# Nanobody variants against the copper chaperone PCu(A)C

The target is the copper chaperone PCu(A)C from Steroidobacter denitrificans.

Target sequence: MPGCHAGYDDETRILNPRTTATPPDTVVAAAYMDIVSAHGDRLTGASTPAAERVEIHDSRLHNGVARMRPVQDVELASGRRFVFEPGGMHFMIVGLKQPLAANTRIPFILHFEHAGDISVELVVSAAGAGAVPHTHGDSHSPSAGHSH

Starting nanobody, numbered sequentially along the chain: QVQLVESGGGSVQAGGSLRLSCAASGSISSFKAVGWFRQAPGKEREGVAALLTFIGKPYYADSVKGRFTVSLDNAKNTVYLQMNSLKPEDTALYYCAASNASVFRIMRPSSYQYWGQGTQVTVSA

A model of the two together, with the target as the first chain:
Amino acid sequence: MPGCHAGYDDETRILNPRTTATPPDTVVAAAYMDIVSAHGDRLTGASTPAAERVEIHDSRLHNGVARMRPVQDVELASGRRFVFEPGGMHFMIVGLKQPLAANTRIPFILHFEHAGDISVELVVSAAGAGAVPHTHGDSHSPSAGHSH
Amino acid sequence: QVQLVESGGGSVQAGGSLRLSCAASGSISSFKAVGWFRQAPGKEREGVAALLTFIGKPYYADSVKGRFTVSLDNAKNTVYLQMNSLKPEDTALYYCAASNASVFRIMRPSSYQYWGQGTQVTVSA
């Protein structure tokens, strides 16, 4: 019973929501995060005022070449950490209205079947996808999302 | 410290209308969300209507859709709740709330950090 908490089990947690800065003429960006739904849910989409639309894509190797496949929605198993990461499932932000600037945050709205809409802020990391190619002085501190 | 002050509550017969107002001591558009919550005796506080300020998108509880309208007047620094076609089930203490959380569930009371003291709405059969 202590590990099963009825009203508390409706909680949906979004961890480390992030994206990377874009060059001036780029109109797409990828976004990543982890999602935990205590009771299970379905992620039916996402949106942001920073762009025309958001798509969910699933990358996988096909004949040694990664392919991105659009996904209509994502089942979130009860209590399990669902990971959106490079080379896997991710959000594609399409039709950016302006380039994404490093060290800013942009609003991002997740649409869930059960939990409804949840607003987060994507932390925009410096160019190079926040990691590669990394320059000296890059902190291995995760983006601030984990430090909250 | 931000303060929110509700007004416009009162008693009305079923089918009537009321407009609630919420004045903010700071710029209300600086919050990511503002909204209205209610609590009937013996019940949990629930979301009624909320507004994402940065895109102007309203959200409503299913029980009030088509009857209630949330709006923001930036010039008056005030959030309104227009309540039409009121029912006895709408009887509750109504609270104005605001959120600056970086992650928040728009219709959940626990996502809101700033609260008014509430204004009573009573709807007679």
């Amino acid at each position: 019973m202590p590990g099963c908490h009825a009203g508390y089990d409706d909680e949906t947690r979004i961890l480390n929501p992030r994206t990377t800065a874009t060059p001036p003429d780029t109109v797409v960006a990828a976004a990543y995060m982890d999602i935990v739904s205590a009771h299970g849910d379905r992620l039916t989409g996402a949106s942001t005022p920073a762009a025309e639309r958001v798509e969910i894509h699933d990358s996988r190797l096909h004949n040694g070449v990664a392919r991105m496949r659009p996904v209509q929605d994502v089942e979130l198993a009860s209590g399990r950490r669902f990971v959106f990461e490079p080379g896997g499932m991710h959000f594609m932000i399409v039709g950016l209205k302006q380039p994404l600037a490093a060290n800013t945050r942009i609003p991002f709205i997740l649409h869930f079947e059960h939990a409804g809409d949840i607003s987060v802020e994507l932390v925009v990391s410096a160019a190079g996808a926040g990691a590669v190619p990394h320059t000296h002085g890059d902190s291995h501190s995760p983006s601030a999302g984990h430090s909250h | 410290q931000v303060q929110l002050v509700e007004s416009g509550g009162g008693s009305v017969q079923a089918g009537g209308s009321l407009r609630l107002s919420c004045a903010a001591s700071g710029s209300i558009s600086s919050f990511k969300a503002v909204g209205w919550f209610r609590q009937a005796p013996g019940k949990e506080r629930e979301g009624v209507a909320a507004l994402l300020t940065f895109i102007g998108k309203p959200y409503y509880a299913d029980s009030v859709k088509g009857r209630f309208t949330v709006s923001l007047d930036n010039a008056k620094n005030t959030v309104y709740l227009q309540m039409n076609s009121l029912k006895p089930e709408d009887t509750a203490l109504y609270y104005c709330a605001a959120s600056n959380a970086s992650v928040f569930r728009i219709m959940r009371p626990s996502s809101y950090q700033y609260w008014g003291q509430g204004t009573q709405v009573t709807v007679s059969a």

The structures and binding effects described here, however plausible, are computed rather than measured.

## Variant 1

Q: Binder K32, in CDR1, lies against target E121 and forms a salt bridge with it. What is the expected affinity change for K to Y at position 32?

A: A large predicted decrease, with no reliable bound pose. Tyrosine is neutral, so loss of the charge pairing is a likely cause. The starting design remains the running best.

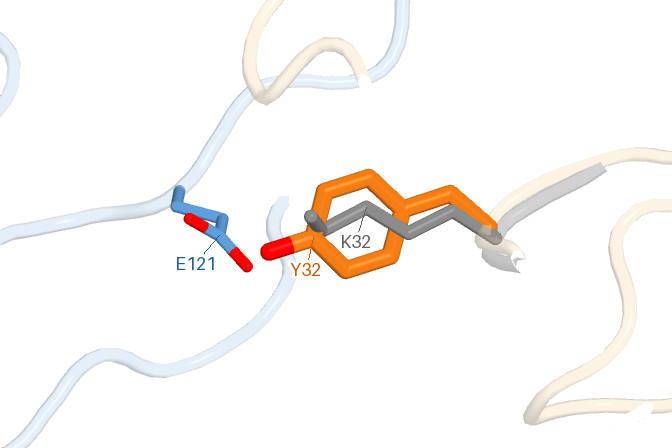
K to Y at position 32, laid onto the earlier pose, with the old side chain gray, the new one orange and target E121 blue. In every panel, a dashed line is a polar contact in that particular model; the description keeps to bonds found in a majority of the models.

## Variant 2

Q: Binder I55, in CDR2, rests on P49 in a target loop. How would you characterise the binding outcome of I to N at position 55?

A: Binding is predicted to be impaired, and the binder's placement is uncertain. A polar amide probably suits the nonpolar proline ring poorly. The substitution is dropped.

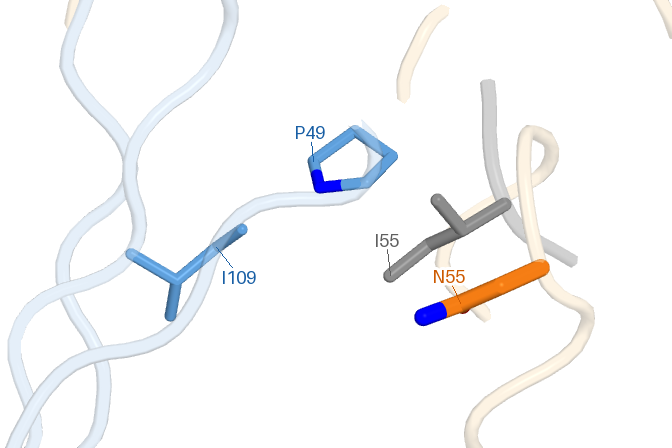
I to N at position 55, with target P49 and I109.

## Variant 3

Q: How would K to N at position 32, replacing the binder lysine that pairs with target E121, change the interaction?

A: It would greatly weaken it, according to the prediction, and no dependable pose emerges. A small neutral residue and a bulky one both fare badly here, which suggests that lysine's charge and reach matter. K32 stays.

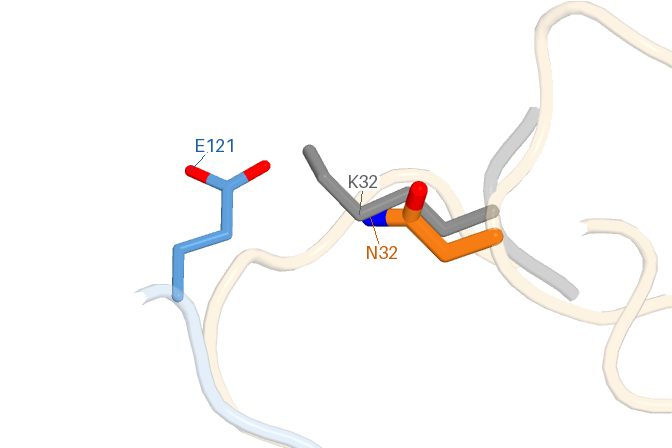
K to N at position 32, with target E121.

## Variant 4

Q: Binder S102, in CDR3, only grazes the target strand residues S119, V120 and E121. Does S to F at position 102 compromise binding?

A: Yes, predicted binding is severely compromised, and the complex cannot be modelled with confidence. Light contact need not mean spare room: a phenyl ring may crowd the strand. The serine is kept.

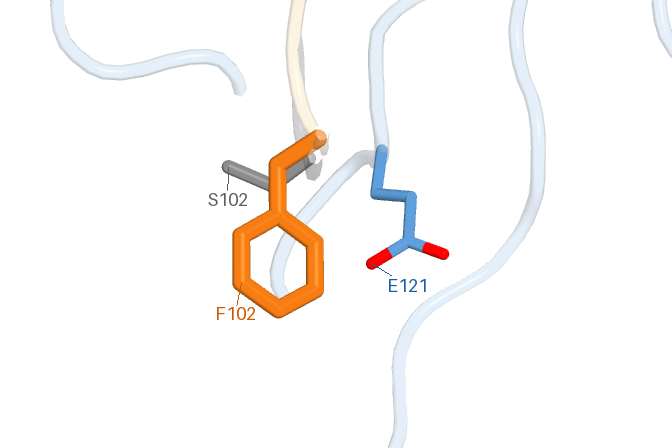
S to F at position 102, with target E121.

## Variant 5

Q: Binder R105, in CDR3, hydrogen-bonds to the backbone of target A115 and lies against A115 and I118. Does R to D at position 105 undermine what the running best does well?

A: Yes, it badly undermines predicted binding, leaving no trustworthy pose. Aspartate's side chain cannot donate a hydrogen bond, and nearby acidic target residues such as D117 may repel it. The variant is set aside.

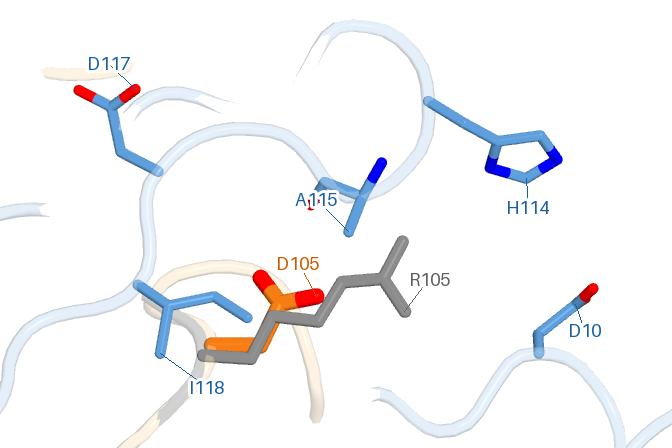
R to D at position 105, laid onto the earlier pose, with target D10, A115, D117 and I118.

## Variant 6

Q: Binder I55 contacts target P49. If you tried I to A at position 55, what outcome for binding would you anticipate?

A: A predicted improvement, making this the running best. A55 still touches target P49. Elsewhere, binder I106 gains contact with target S119, while binder K57 loses its salt bridge to target D117. A smaller side chain that stays nonpolar may preserve the proline contact while letting the binder settle more comfortably.

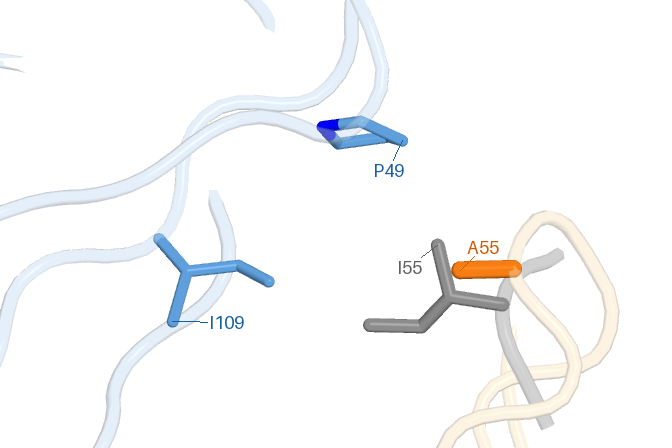
I to A at position 55, with target P49 and I109.

## Variant 7

Q: In the running best, binder S102 now shares a backbone hydrogen bond with target E121. What affinity change is expected for S to I at position 102?

A: A large computed decrease, without a credible bound arrangement. Backbones must come close to pair, and branched isoleucine could obstruct that approach. S102 is retained.

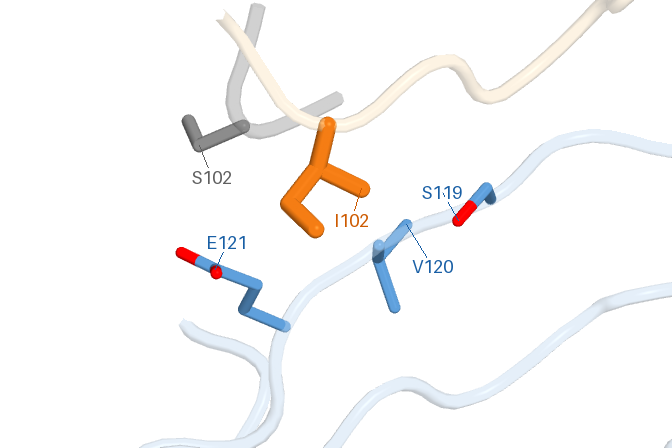
S to I at position 102, laid onto the earlier pose, with target S119, V120 and E121.

## Variant 8

Q: Binder Y59, in CDR2, leans on target D117 and hydrogen-bonds to it. What is the binding outcome of Y to E at position 59?

A: Predicted binding is greatly impaired, and the pose is unresolved. Glutamate removes the ring and its hydrogen-bond donor, and it probably sets a negative charge against the target aspartate. The running best is unchanged.

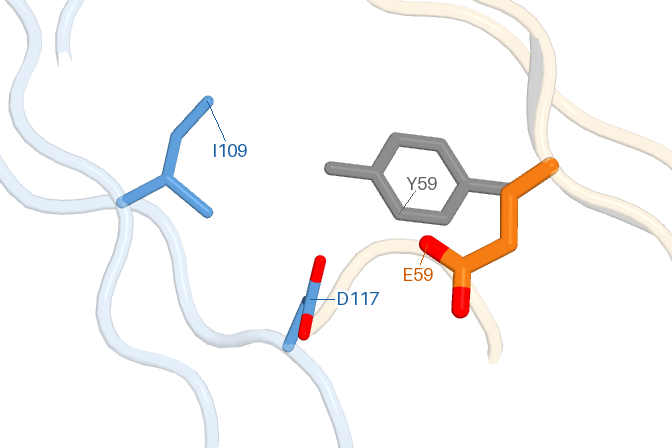
Y to E at position 59, laid onto the earlier pose, with target I109 and D117.

## Variant 9

Q: How would Y to T at position 59, exchanging the binder tyrosine at target D117 for another hydroxyl-bearing residue, change the interaction?

A: It is predicted to weaken it sharply, again with no reliable pose. Threonine is neutral, so repulsion cannot explain both results at this position. Tyrosine's ring likely supplies the packing and the length to deliver a hydroxyl to D117. Y59 stays.

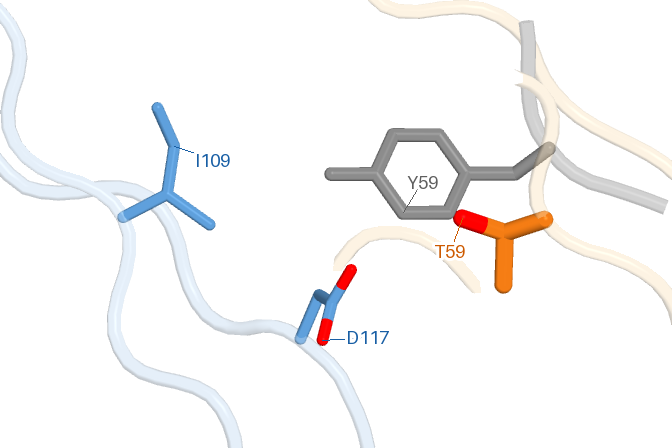
Y to T at position 59, with target I109 and D117.

## Variant 10

Q: Binder I106, in CDR3, pairs its backbone with target D117 and touches both D117 and S119. Does I to V at position 106 compromise binding?

A: No, predicted binding is about the same. V106 keeps the backbone bond and packing at target D117, though its S119 contact disappears, as does that between binder A55 and target P49. Valine's similar branched shape seems enough to support the pairing. With no clear gain, the running best keeps I106.

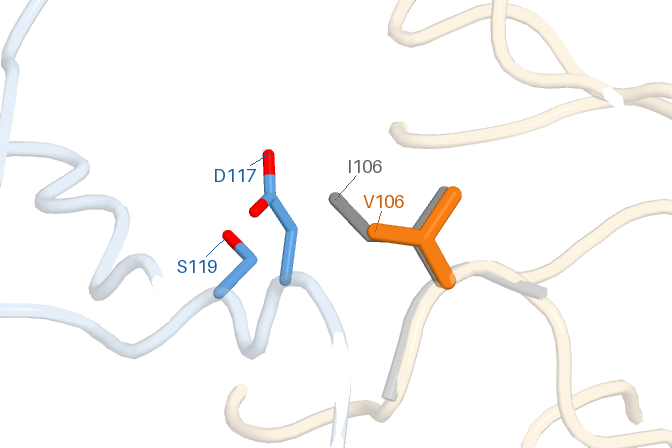
I to V at position 106, with target D117 and S119.

## Variant 11

Q: Binder R108, in CDR3, forms a salt bridge with target D10. Does R to S at position 108 undermine the running best?

A: No, it keeps pace in the prediction. S108 makes no lasting target contact, and binder A55 loses touch with target P49, but binder S102 and I106 gain packing against target E121 and I109, respectively. The salt bridge may contribute little, or the new contacts may offset its loss. The substitution is not carried forward.

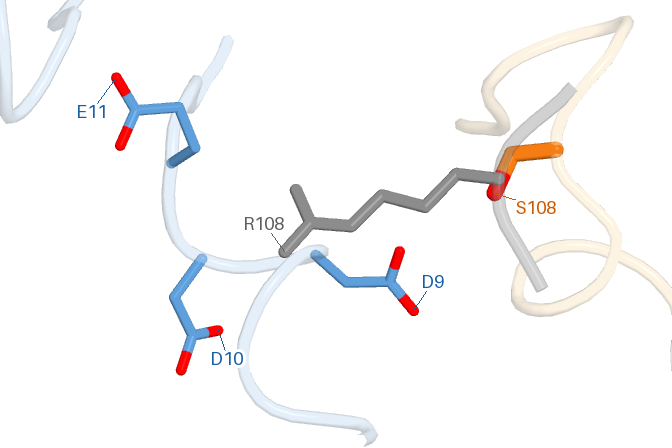
R to S at position 108, with target D9, D10 and E11.

## Variant 12

Q: Binder S102 is hydrogen-bonded to target E121, backbone to backbone. What would you anticipate from S to Y at position 102?

A: A steep decline in predicted binding, with no convincing pose. Keeping a hydroxyl is not enough. Tyrosine, phenylalanine and isoleucine are all much larger than serine, so limited space is the simplest inference. S102 remains.

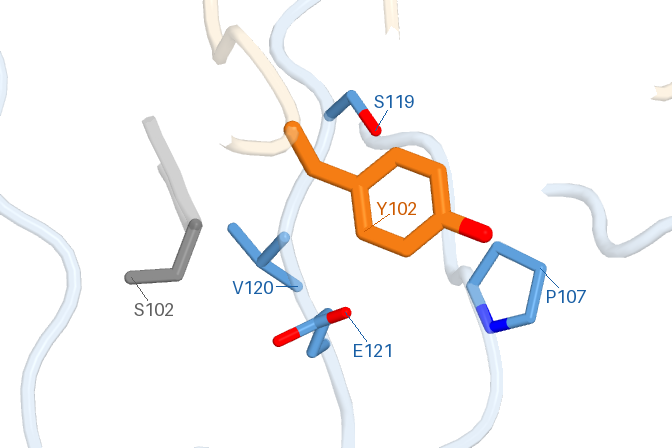
S to Y at position 102, laid onto the earlier pose, with target P107, S119, V120 and E121.

## Variant 13

Q: Binder F104, in CDR3, sits against target S119, and their backbones share a hydrogen bond. What is the expected affinity change for F to R at position 104?

A: A large predicted decrease, and the binder cannot be placed reliably. Arginine could in principle make the same backbone bond, so the aromatic side chain probably helps hold this stretch of CDR3 in place. F104 is kept.

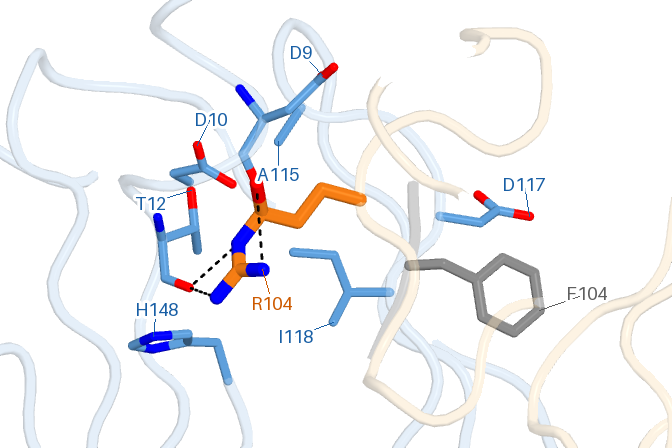
F to R at position 104, with target residues including D10, D117 and I118.

## Variant 14

Q: Binder L52, in CDR2, meets I109 on a target strand. How would you describe the binding outcome of L to D at position 52?

A: Modelled binding is impaired. D52 hydrogen-bonds to target S119, binder F54 gains contact with target I106 and E121, and binder A55 reaches target I109. However, the binder's own I106 loses its backbone bond to target D117 and its contact with S119. The additions apparently do not repay the lost hydrophobic contact and backbone pairing, so L52 stays.

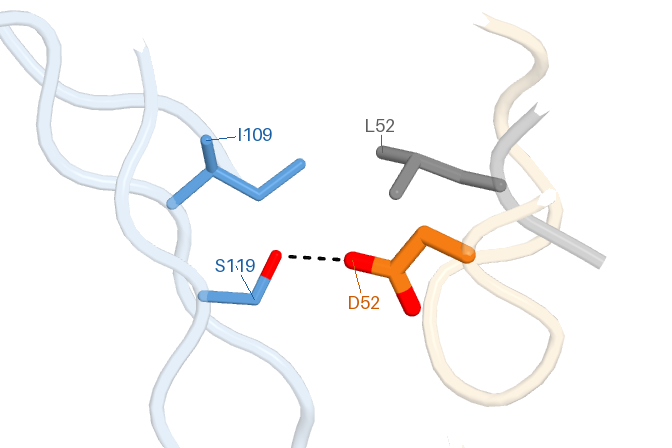
L to D at position 52, with target I109 and S119.

## Variant 15

Q: Binder S99, in CDR3, has no persistent contact with the target. How would S to V at position 99 change the interaction?

A: It is predicted to strengthen it, and V99 joins A55 in the running best. Valine makes no stable target contact either, although binder S102 gains packing against target E121. Direct contacts at position 99 do not explain the gain; valine may help support the shape of CDR3.

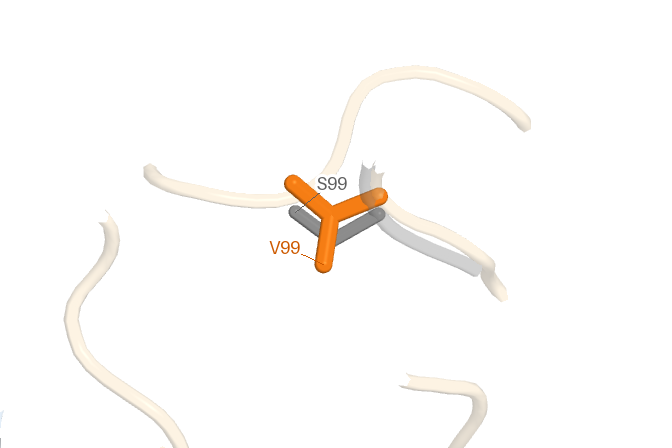
S to V at position 99, with no target residue close enough to draw.

## Variant 16

Q: Binder R105 now hydrogen-bonds to the backbone of target D10 and touches target I118. Does R to N at position 105 compromise binding?

A: It doesn't; predicted binding strengthens, and the running best takes on N105. Asparagine keeps the I118 contact and hydrogen-bonds to the backbone of target A115. Positive charge thus appears unnecessary. The contrast with similarly sized aspartate suggests that this site suits a hydrogen-bond donor without negative charge.

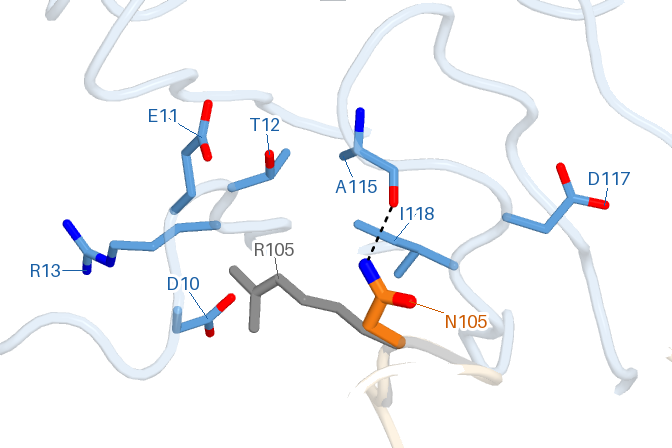
R to N at position 105, with target residues including D10, A115 and I118.

## Variant 17

Q: Binder F104 still has its packing and backbone bond at target S119. Does F to L at position 104 undermine what the running best does well?

A: Yes, predicted binding falls greatly. The binder shifts to a different pose, in which L104 has no consistent target contact. Since leucine and arginine both fare badly, the ring's size and flat shape probably matter beyond hydrophobicity alone. The substitution is dropped.

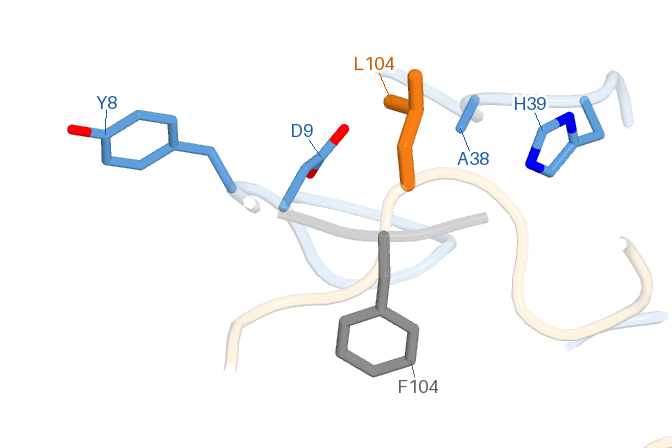
F to L at position 104, with the old binder laid onto the new pose and target Y8, D9, A38 and H39 drawn.

## The overall best design

The best design carries I to A at position 55, S to V at position 99 and R to N at position 105. Its predicted binding is far better than the starting design's, and its interface is modelled with confidence.

Final sequence: QVQLVESGGGSVQAGGSLRLSCAASGSISSFKAVGWFRQAPGKEREGVAALLTFAGKPYYADSVKGRFTVSLDNAKNTVYLQMNSLKPEDTALYYCAAVNASVFNIMRPSSYQYWGQGTQVTVSA

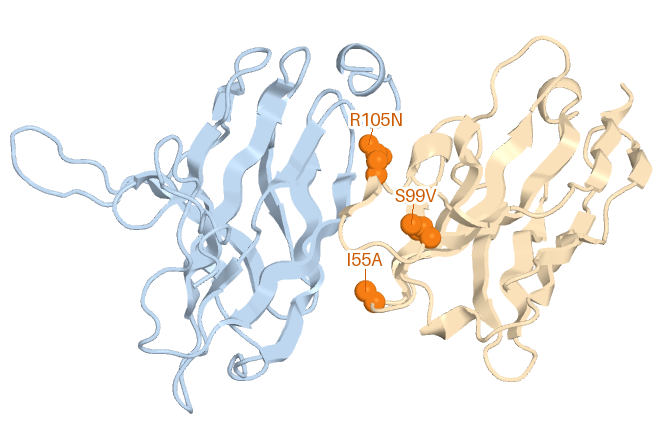
The whole final complex, with the target pale blue, the binder pale orange and the side chains that differ from the start as orange spheres.

## What this target wants from a binder

The predictions favor a CDR3 that runs along the target strand from D117 to E121. Binder S102, F104 and I106 make backbone hydrogen bonds with target E121, S119 and D117, respectively, while binder V103 rests on target V120. Among the residues tried, the preference is for small serine at 102, aromatic phenylalanine at 104, asparagine's neutral amide at 105, and either isoleucine or valine at 106. Valine at 99 seems to help indirectly.

Around this core, the predictions favor positively charged K32 opposite target E121 and the long aromatic donor Y59 at target D117. Nonpolar CDR2 residues complete the interface: L52 meets target I109, F54 covers target P49 and P107, and compact A55 touches P49.

The predictions disfavor bulk at binder position 102, loss of the ring at 59 or 104, loss of the lysine at 32, a polar amide at 55, and acidic side chains at 52, 59 or 105. Salt bridges are best judged individually, since the one from K32 appears important, while those from K57 and R108 can be lost with no net cost to predicted binding.